Designing a nanobody against a Thermoprotei RNA-binding protein

The target was an RNA-binding protein from Thermoprotei, or possibly one domain of it: MSTMWMGEENTMQKKSRKVKEAIQGKAHVNIGKQGITENVIREIERRLDDEEVIKVRVLRSFKRASGREIEDIAEEVAEKVNARVVDVRGNVFVLVKIKSRRK

The starting nanobody, numbered sequentially along its chain, was: QVQLVESGGGLVQPGGSLRLSCAASGFSFRFSVMSWVRQAPGEGFEWVSSIDQDGDTYDGDSAKGRFTTSRDDAKNTLYLQMSNLQPEDTGVYYCATGVFPGIISGIDSWGQGTQVTVSS

Structure prediction before any mutation:
Amino acid sequence: MSTMWMGEENTMQKKSRKVKEAIQGKAHVNIGKQGITENVIREIERRLDDEEVIKVRVLRSFKRASGREIEDIAEEVAEKVNARVVDVRGNVFVLVKIKSRRK
Amino acid sequence: QVQLVESGGGLVQPGGSLRLSCAASGFSFRFSVMSWVRQAPGEGFEWVSSIDQDGDTYDGDSAKGRFTTSRDDAKNTLYLQMSNLQPEDTGVYYCATGVFPGIISGIDSWGQGTQVTVSS
């Protein structure tokens, strides 16, 4: 593992900083009262393609209406956009785009 | 608030073993990459190991063959089983979140640390 990471450490350093910045920054996408719509999924996909790491906020109106836990919402969104959940706190979660090792 | 509380450190003879624990709260533990990082007196931080949400472990050079990292998502607890400890392993061991393997600059939260002292 450590030897494999030597060439990719700069890339992983950038991802790790992007995750830290996303945790601390404003949400890139909100999921509001209409929930996990096709339009929300496309927006998240676009943002992940452009930025690789994004924070998503689940508004209280949706969370109360759906009765769902933030963790379950995060997993559904991540599956639909082919991303990994890397942080869940309160009503927000952070996604990292899944990429092949060659890219 | 993210809280990480390490325990299990202490004084041990060379060749001995210790098991460290880290109790986590304030975030959904099962999604996080969790890491152990250590600092010897007067030195910089050294990444020891990480474990991702799938349970896959990543070991730094100092940990290979001697330390085993594990997690219990039901208890929100990270573990480090250390064996064959040597004086060079002396230091403060920190639990950390948000770090990809081998990358300390990405840590967003640290515990207060637990002291490990290896001496005769």

All structures and mutation effects were inferred from computer predictions, and none was measured.

1. The first trial was I107F/S109W, in the binder's CDR3 loop. The backbone of Ile107 hydrogen-bonded to target Lys20, while Ser109 only grazed target Arg89. Our model estimated that the pair sharply diminished binding, so the starting design remained the current lead. No reliable pose emerged. Two large rings may have crowded the loop, though neither could be blamed alone.

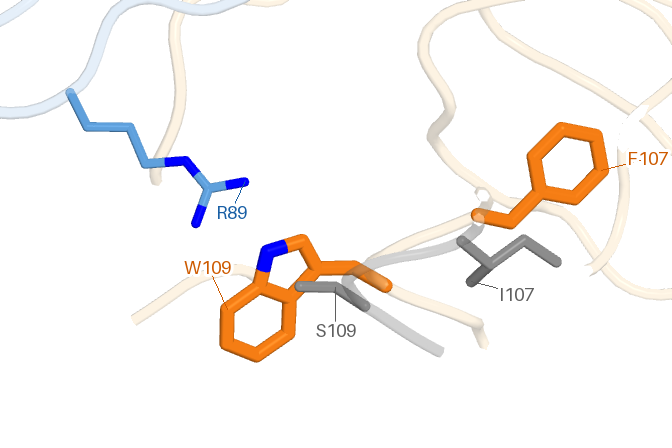
I107F/S109W near target Arg89, with old side chains in gray, new ones in orange and target residues in blue. Only one of the repeated predictions is pictured each time, with dashes for its possible hydrogen bonds; the text follows the consensus of the predictions, so the two can differ.

2. V99I/G106E changed two CDR3 residues that lightly touched a target helix, Val99 at Ser16 and Gly106 at Ser16 and Lys20. The variant behaved in prediction as a severely compromised binder and was dropped. It could not be placed with confidence, so nothing showed whether the new glutamate could pair with target Lys20.

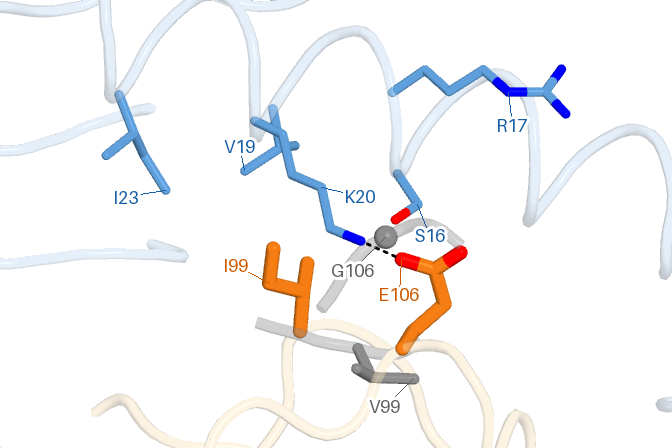
V99I/G106E beside target Ser16, Val19 and Lys20.

3. Next came F31W/Y58T. In CDR1, Phe31 packed between the target's helical Glu71 and Glu75 and its strand residues Val85 and Val88; Tyr58, in CDR2, had no stable contact. Predicted binding went far down, and the current lead stood. The pose was uncertain, but tryptophan may have been too large for that space.

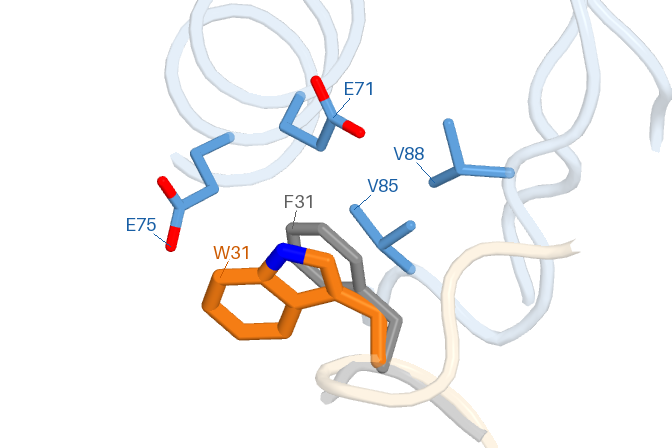
F31W laid onto the earlier pose, among target Glu71, Glu75, Val85 and Val88.

4. S28H/G106T altered both CDR1 and CDR3. Binder Ser28 rested against target Glu71 and Val88, with a hydrogen bond to the first and a backbone-to-backbone bond to the second, while Gly106 made only its glancing contacts. Our model estimated a large loss of binding, and neither mutation was kept. Without a trustworthy pose, a disturbed bond to Glu71 was only one possible cause.

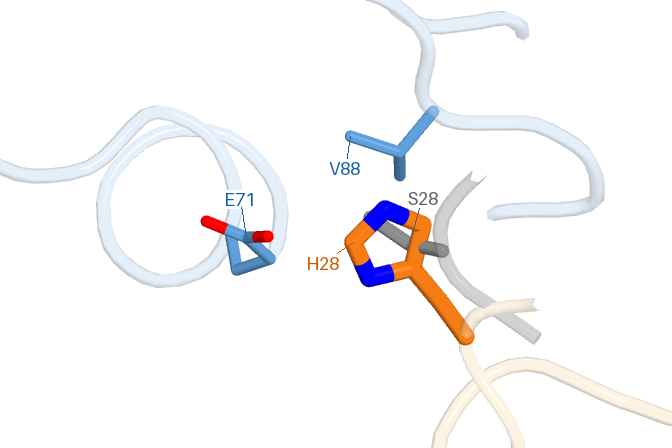
S28H beside target Glu71 and Val88.

5. S28Y/G106P replaced the same serine, bonded to target Glu71 and Val88, and the same glycine near target Lys20. This variant was modelled as a much poorer binder and was set aside. It found no dependable pose, leaving the effects of an added ring and a stiffer loop unresolved.

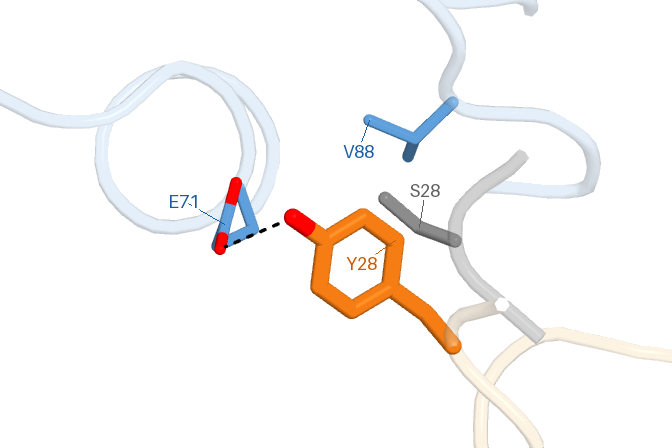
S28Y beside target Glu71 and Val88.

6. In F100L/S109R, the binder gave up Phe100, which lay against target Met12, Lys15 and Ser16, and Ser109, which brushed target Arg89. Computed binding fell steeply, so the current lead stayed. There was no convincing pose. Leucine may have covered the helix less well, or the new arginine may have repelled Arg89.

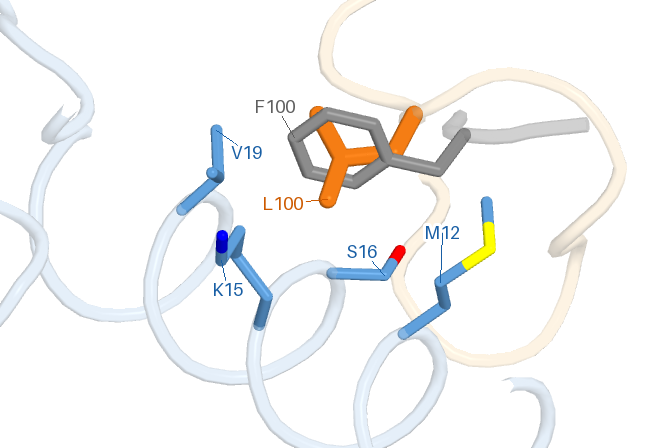
F100L against target Met12, Lys15, Ser16 and Val19.

7. I103T/D108E changed binder Ile103, packed against target Met12 and Gln13, and binder Asp108, salt-bridged to target Arg89. Our model estimated that binding was greatly diminished, and the pair was discarded. The pose was unreliable. Glutamate preserved the charge, but its extra length may have spoiled the bridge, and the threonine could also have contributed.

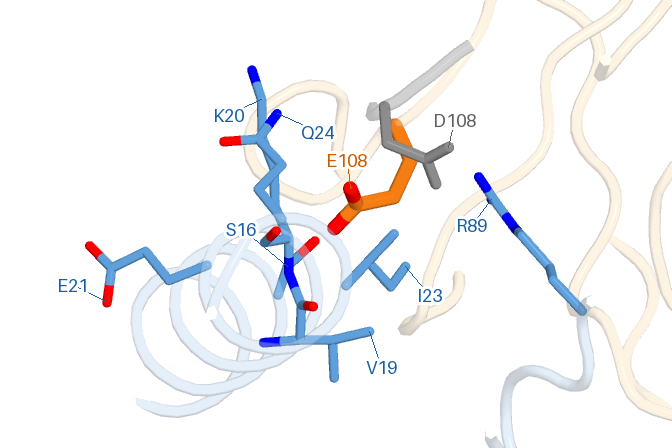
D108E laid onto the earlier pose, near target Lys20, Ile23 and Arg89.

8. S28L/G106N returned to the binder serine bonded to target Glu71 and Val88, and the glycine skimming target Ser16 and Lys20. The variant behaved as a far weaker binder in the model and was not kept. No clear pose formed. Leucine's side chain could not replace the serine's hydrogen bond, which may have been part of the cost.

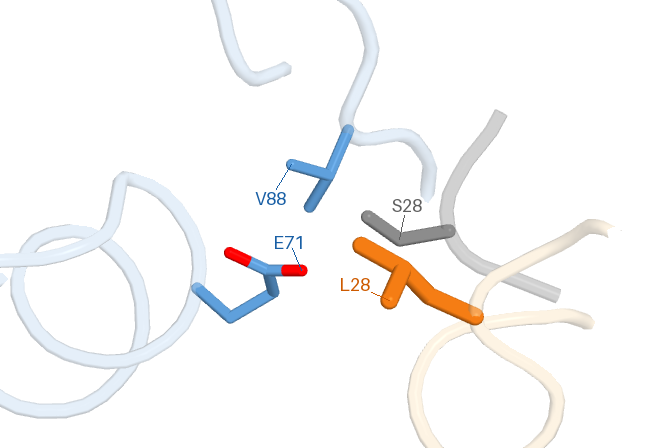
S28L beside target Glu71 and Val88.

9. V99Y/I103D replaced binder Val99, which scarcely reached target Ser16, and binder Ile103, which leaned on target Met12 and Gln13. Predicted binding went up, and this became the current lead. Tyr99 packed against the target's helical Lys15, Ser16 and Val19 and reached Val86 on a strand. Asp103 hydrogen-bonded to target Ser16, and the backbone of binder Ser105 to target Lys20. Bridging helix and strand with a ring plausibly helped, as may the new polar bonds.

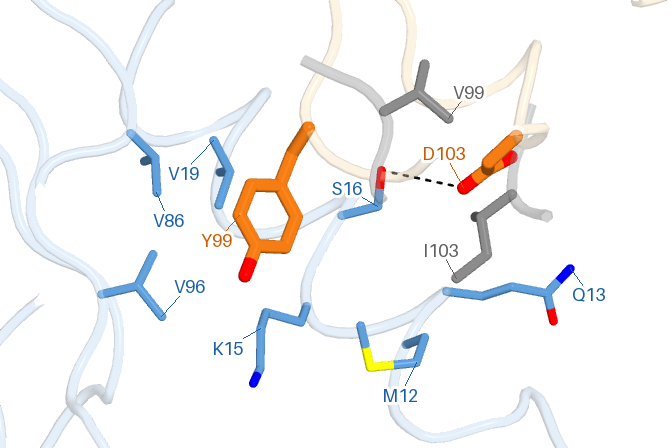
V99Y/I103D among target Lys15, Ser16, Val19 and Val86.

10. On that background came G26Q/D103S. Gly26, in CDR1, grazed target Arg89, and Asp103 held its bond to target Ser16. Our model estimated that the pair diminished binding, so it was dropped. Gln26 found no lasting partner, and Ser103 only brushed target Glu9 and Met12. As the pose shifted, binder Ser105 traded target Lys20 for Glu9, Met12 and Ser16, Tyr99 left target Val86, and Asp108 lost its bridge to target Arg89. Those losses apparently outweighed the gains.

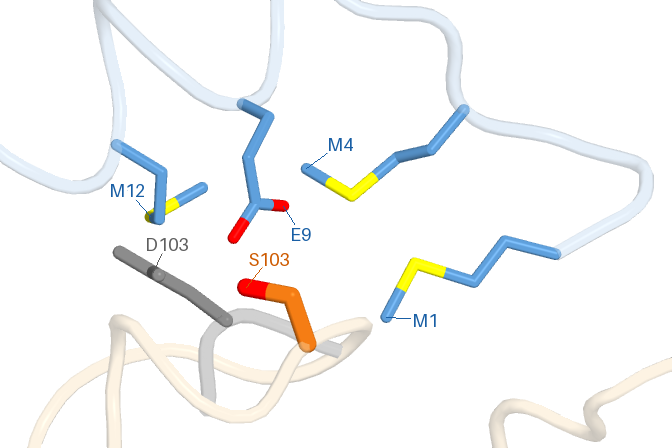
D103S near target Glu9 and Met12, with the old binder laid onto the new pose.

11. S28Y/F31Y changed two CDR1 residues that both touched target Glu71 and Val88, with Phe31 also covering target Glu75 and Val85. The variant behaved as a compromised binder in prediction, and the current lead held. Tyr31 kept its packing and added a hydrogen bond to Glu75. Tyr28 kept the backbone bond and reached target Ile70, but lost the hydrogen bond to Glu71. A ring therefore fitted at position 28; that lost bond, or the cost of burying Tyr31's hydroxyl, may have explained the decline.

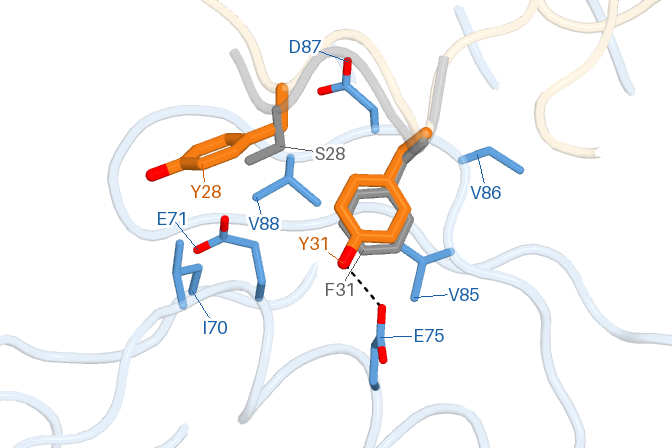
S28Y/F31Y against target Ile70, Glu71, Glu75 and Val88.

12. Y99F/G106P altered binder Tyr99, seated on target Lys15, Ser16, Val19 and Val86, and binder Gly106, at the fringe of target Ser16 and Lys20. Expected binding rose, making this the current lead. In a shifted pose, Phe99 added packing against target Met12, Arg84 and Val96, plus a backbone hydrogen bond to Arg84. Pro106 hardly touched Lys20, but binder Ser105 gained another hydrogen bond to that lysine and Ile107 settled against it. Losing the hydroxyl may have let the ring sit deeper, while proline may have steadied the loop; the trial did not separate the two.

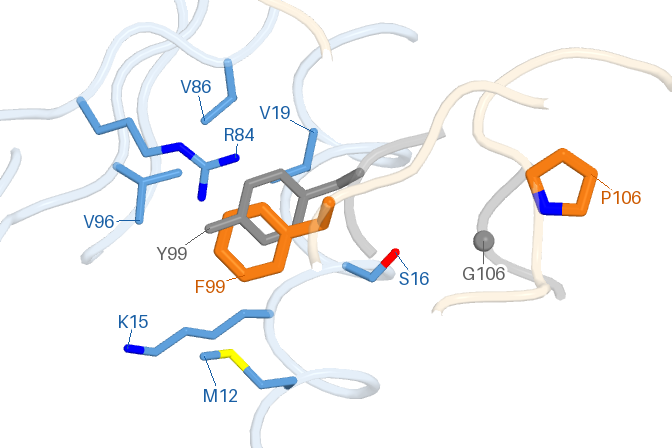
Y99F/G106P with target Met12, Val19, Arg84, Val86 and Val96.

13. F99T/F100I replaced neighbouring binder rings: Phe99, between the target's helix and strands, and Phe100, now on target Met12 and Gln13. Our model estimated much weaker binding, and the current lead was retained. No credible pose remained, perhaps because short, branched side chains could not span the same surface.

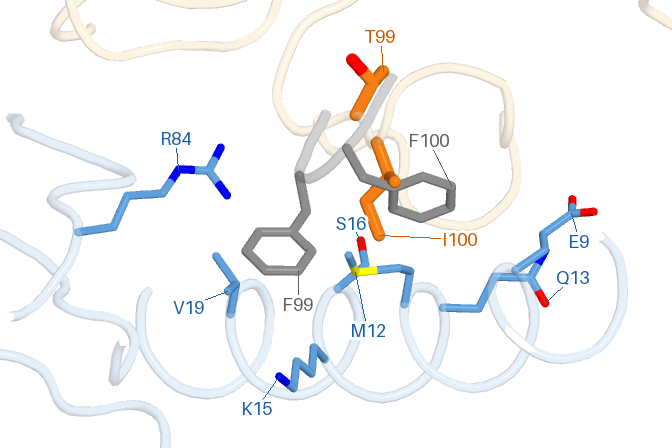
F99T/F100I laid onto the earlier pose, near target Met12, Gln13, Val19 and Arg84.

14. F31L/F100G changed binder Phe31, on target Glu71, Glu75, Val85 and Val88, and binder Phe100, on target Met12 and Gln13. The variant was predicted to be a badly compromised binder and was rejected. Its placement was uncertain, but both loops probably lost nonpolar packing, and glycine may have loosened CDR3.

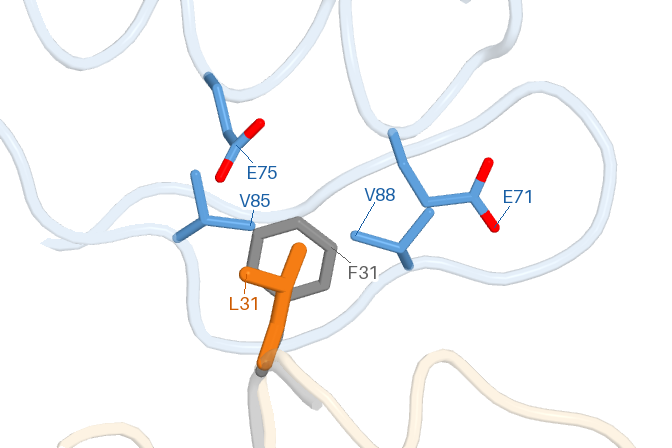
F31L laid onto the earlier pose, among target Glu71, Glu75, Val85 and Val88.

15. D103N/D108S neutralized two binder aspartates, Asp103 bonded to target Ser16 and Asp108 paired with target Arg89. Modelled binding dropped sharply, leaving the current lead in place. No pose was well supported. Serine could not form the salt bridge, and losing negative charge may have reduced attraction to this lysine- and arginine-rich patch.

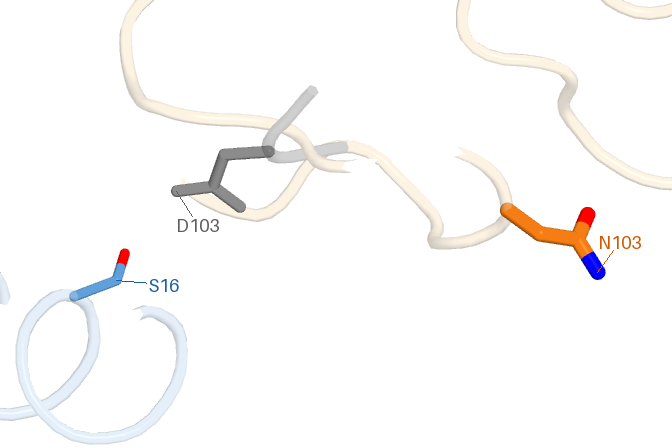
D103N laid onto the earlier pose, beside target Ser16.

16. F99N/P106E replaced binder Phe99, nestled among target residues including Met12, Val19, Val86 and Val96, and binder Pro106, just touching target Lys20. Our model estimated that binding was heavily diminished, and the pair was not carried forward. The pose was again unreliable. A small polar amide probably suited that nonpolar site poorly, and any stiffening from proline was gone.

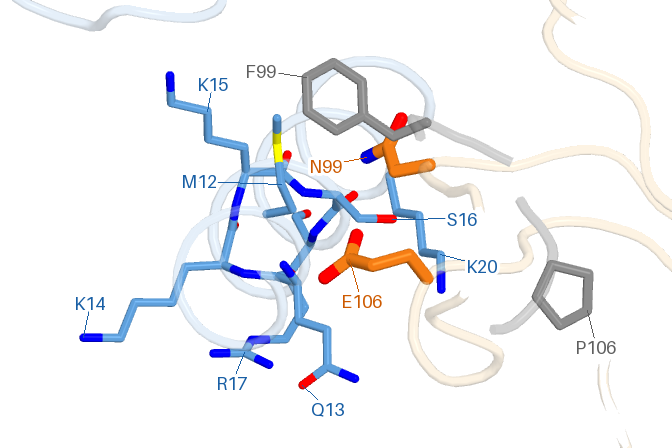
F99N/P106E laid onto the earlier pose, near target Met12, Lys15, Ser16 and Lys20.

The best design came from trial 12 and carried V99F/I103D/G106P relative to the start. It had a confidently modelled interface and was predicted to bind far better than the starting nanobody.

Its sequence was: QVQLVESGGGLVQPGGSLRLSCAASGFSFRFSVMSWVRQAPGEGFEWVSSIDQDGDTYDGDSAKGRFTTSRDDAKNTLYLQMSNLQPEDTGVYYCATGFFPGDISPIDSWGQGTQVTVSS

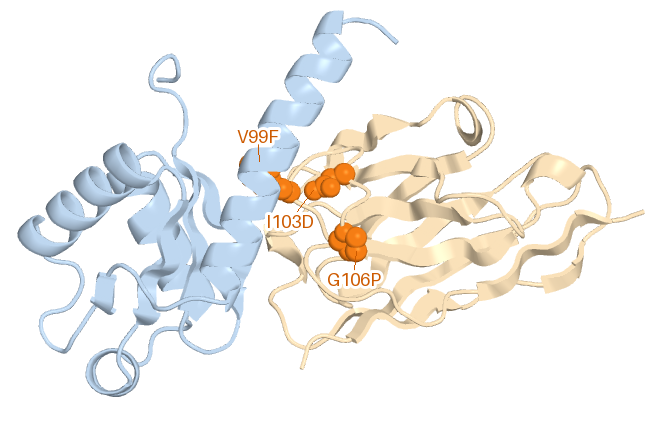
The whole final complex, with the target in pale blue, the binder in pale orange and the V99F/I103D/G106P side chains as orange spheres.

For this target, the predictions favored aromatic rings where helices met strands: binder Phe31 between target Glu71, Glu75, Val85 and Val88, and binder Phe99 among target Met12, Val19, Val86 and Val96, with binder Phe100 alongside on the helix. Around these they favored short polar side chains, with Ser28 bonding to target Glu71, Asp103 to target Ser16 and Ser105 to target Lys20. Salt bridges joined binder Arg30 to target Glu75 and binder Asp108 to target Arg89. Proline was accommodated at binder position 106, next to Ile107 packed against target Lys20.

The predictions disfavored variants that enlarged binder Ser28, replaced Phe31 even with another aromatic residue, removed the rings at 99 or 100, or altered the aspartates at 103 and 108. Since every trial paired two mutations, these single-position preferences remained inferences.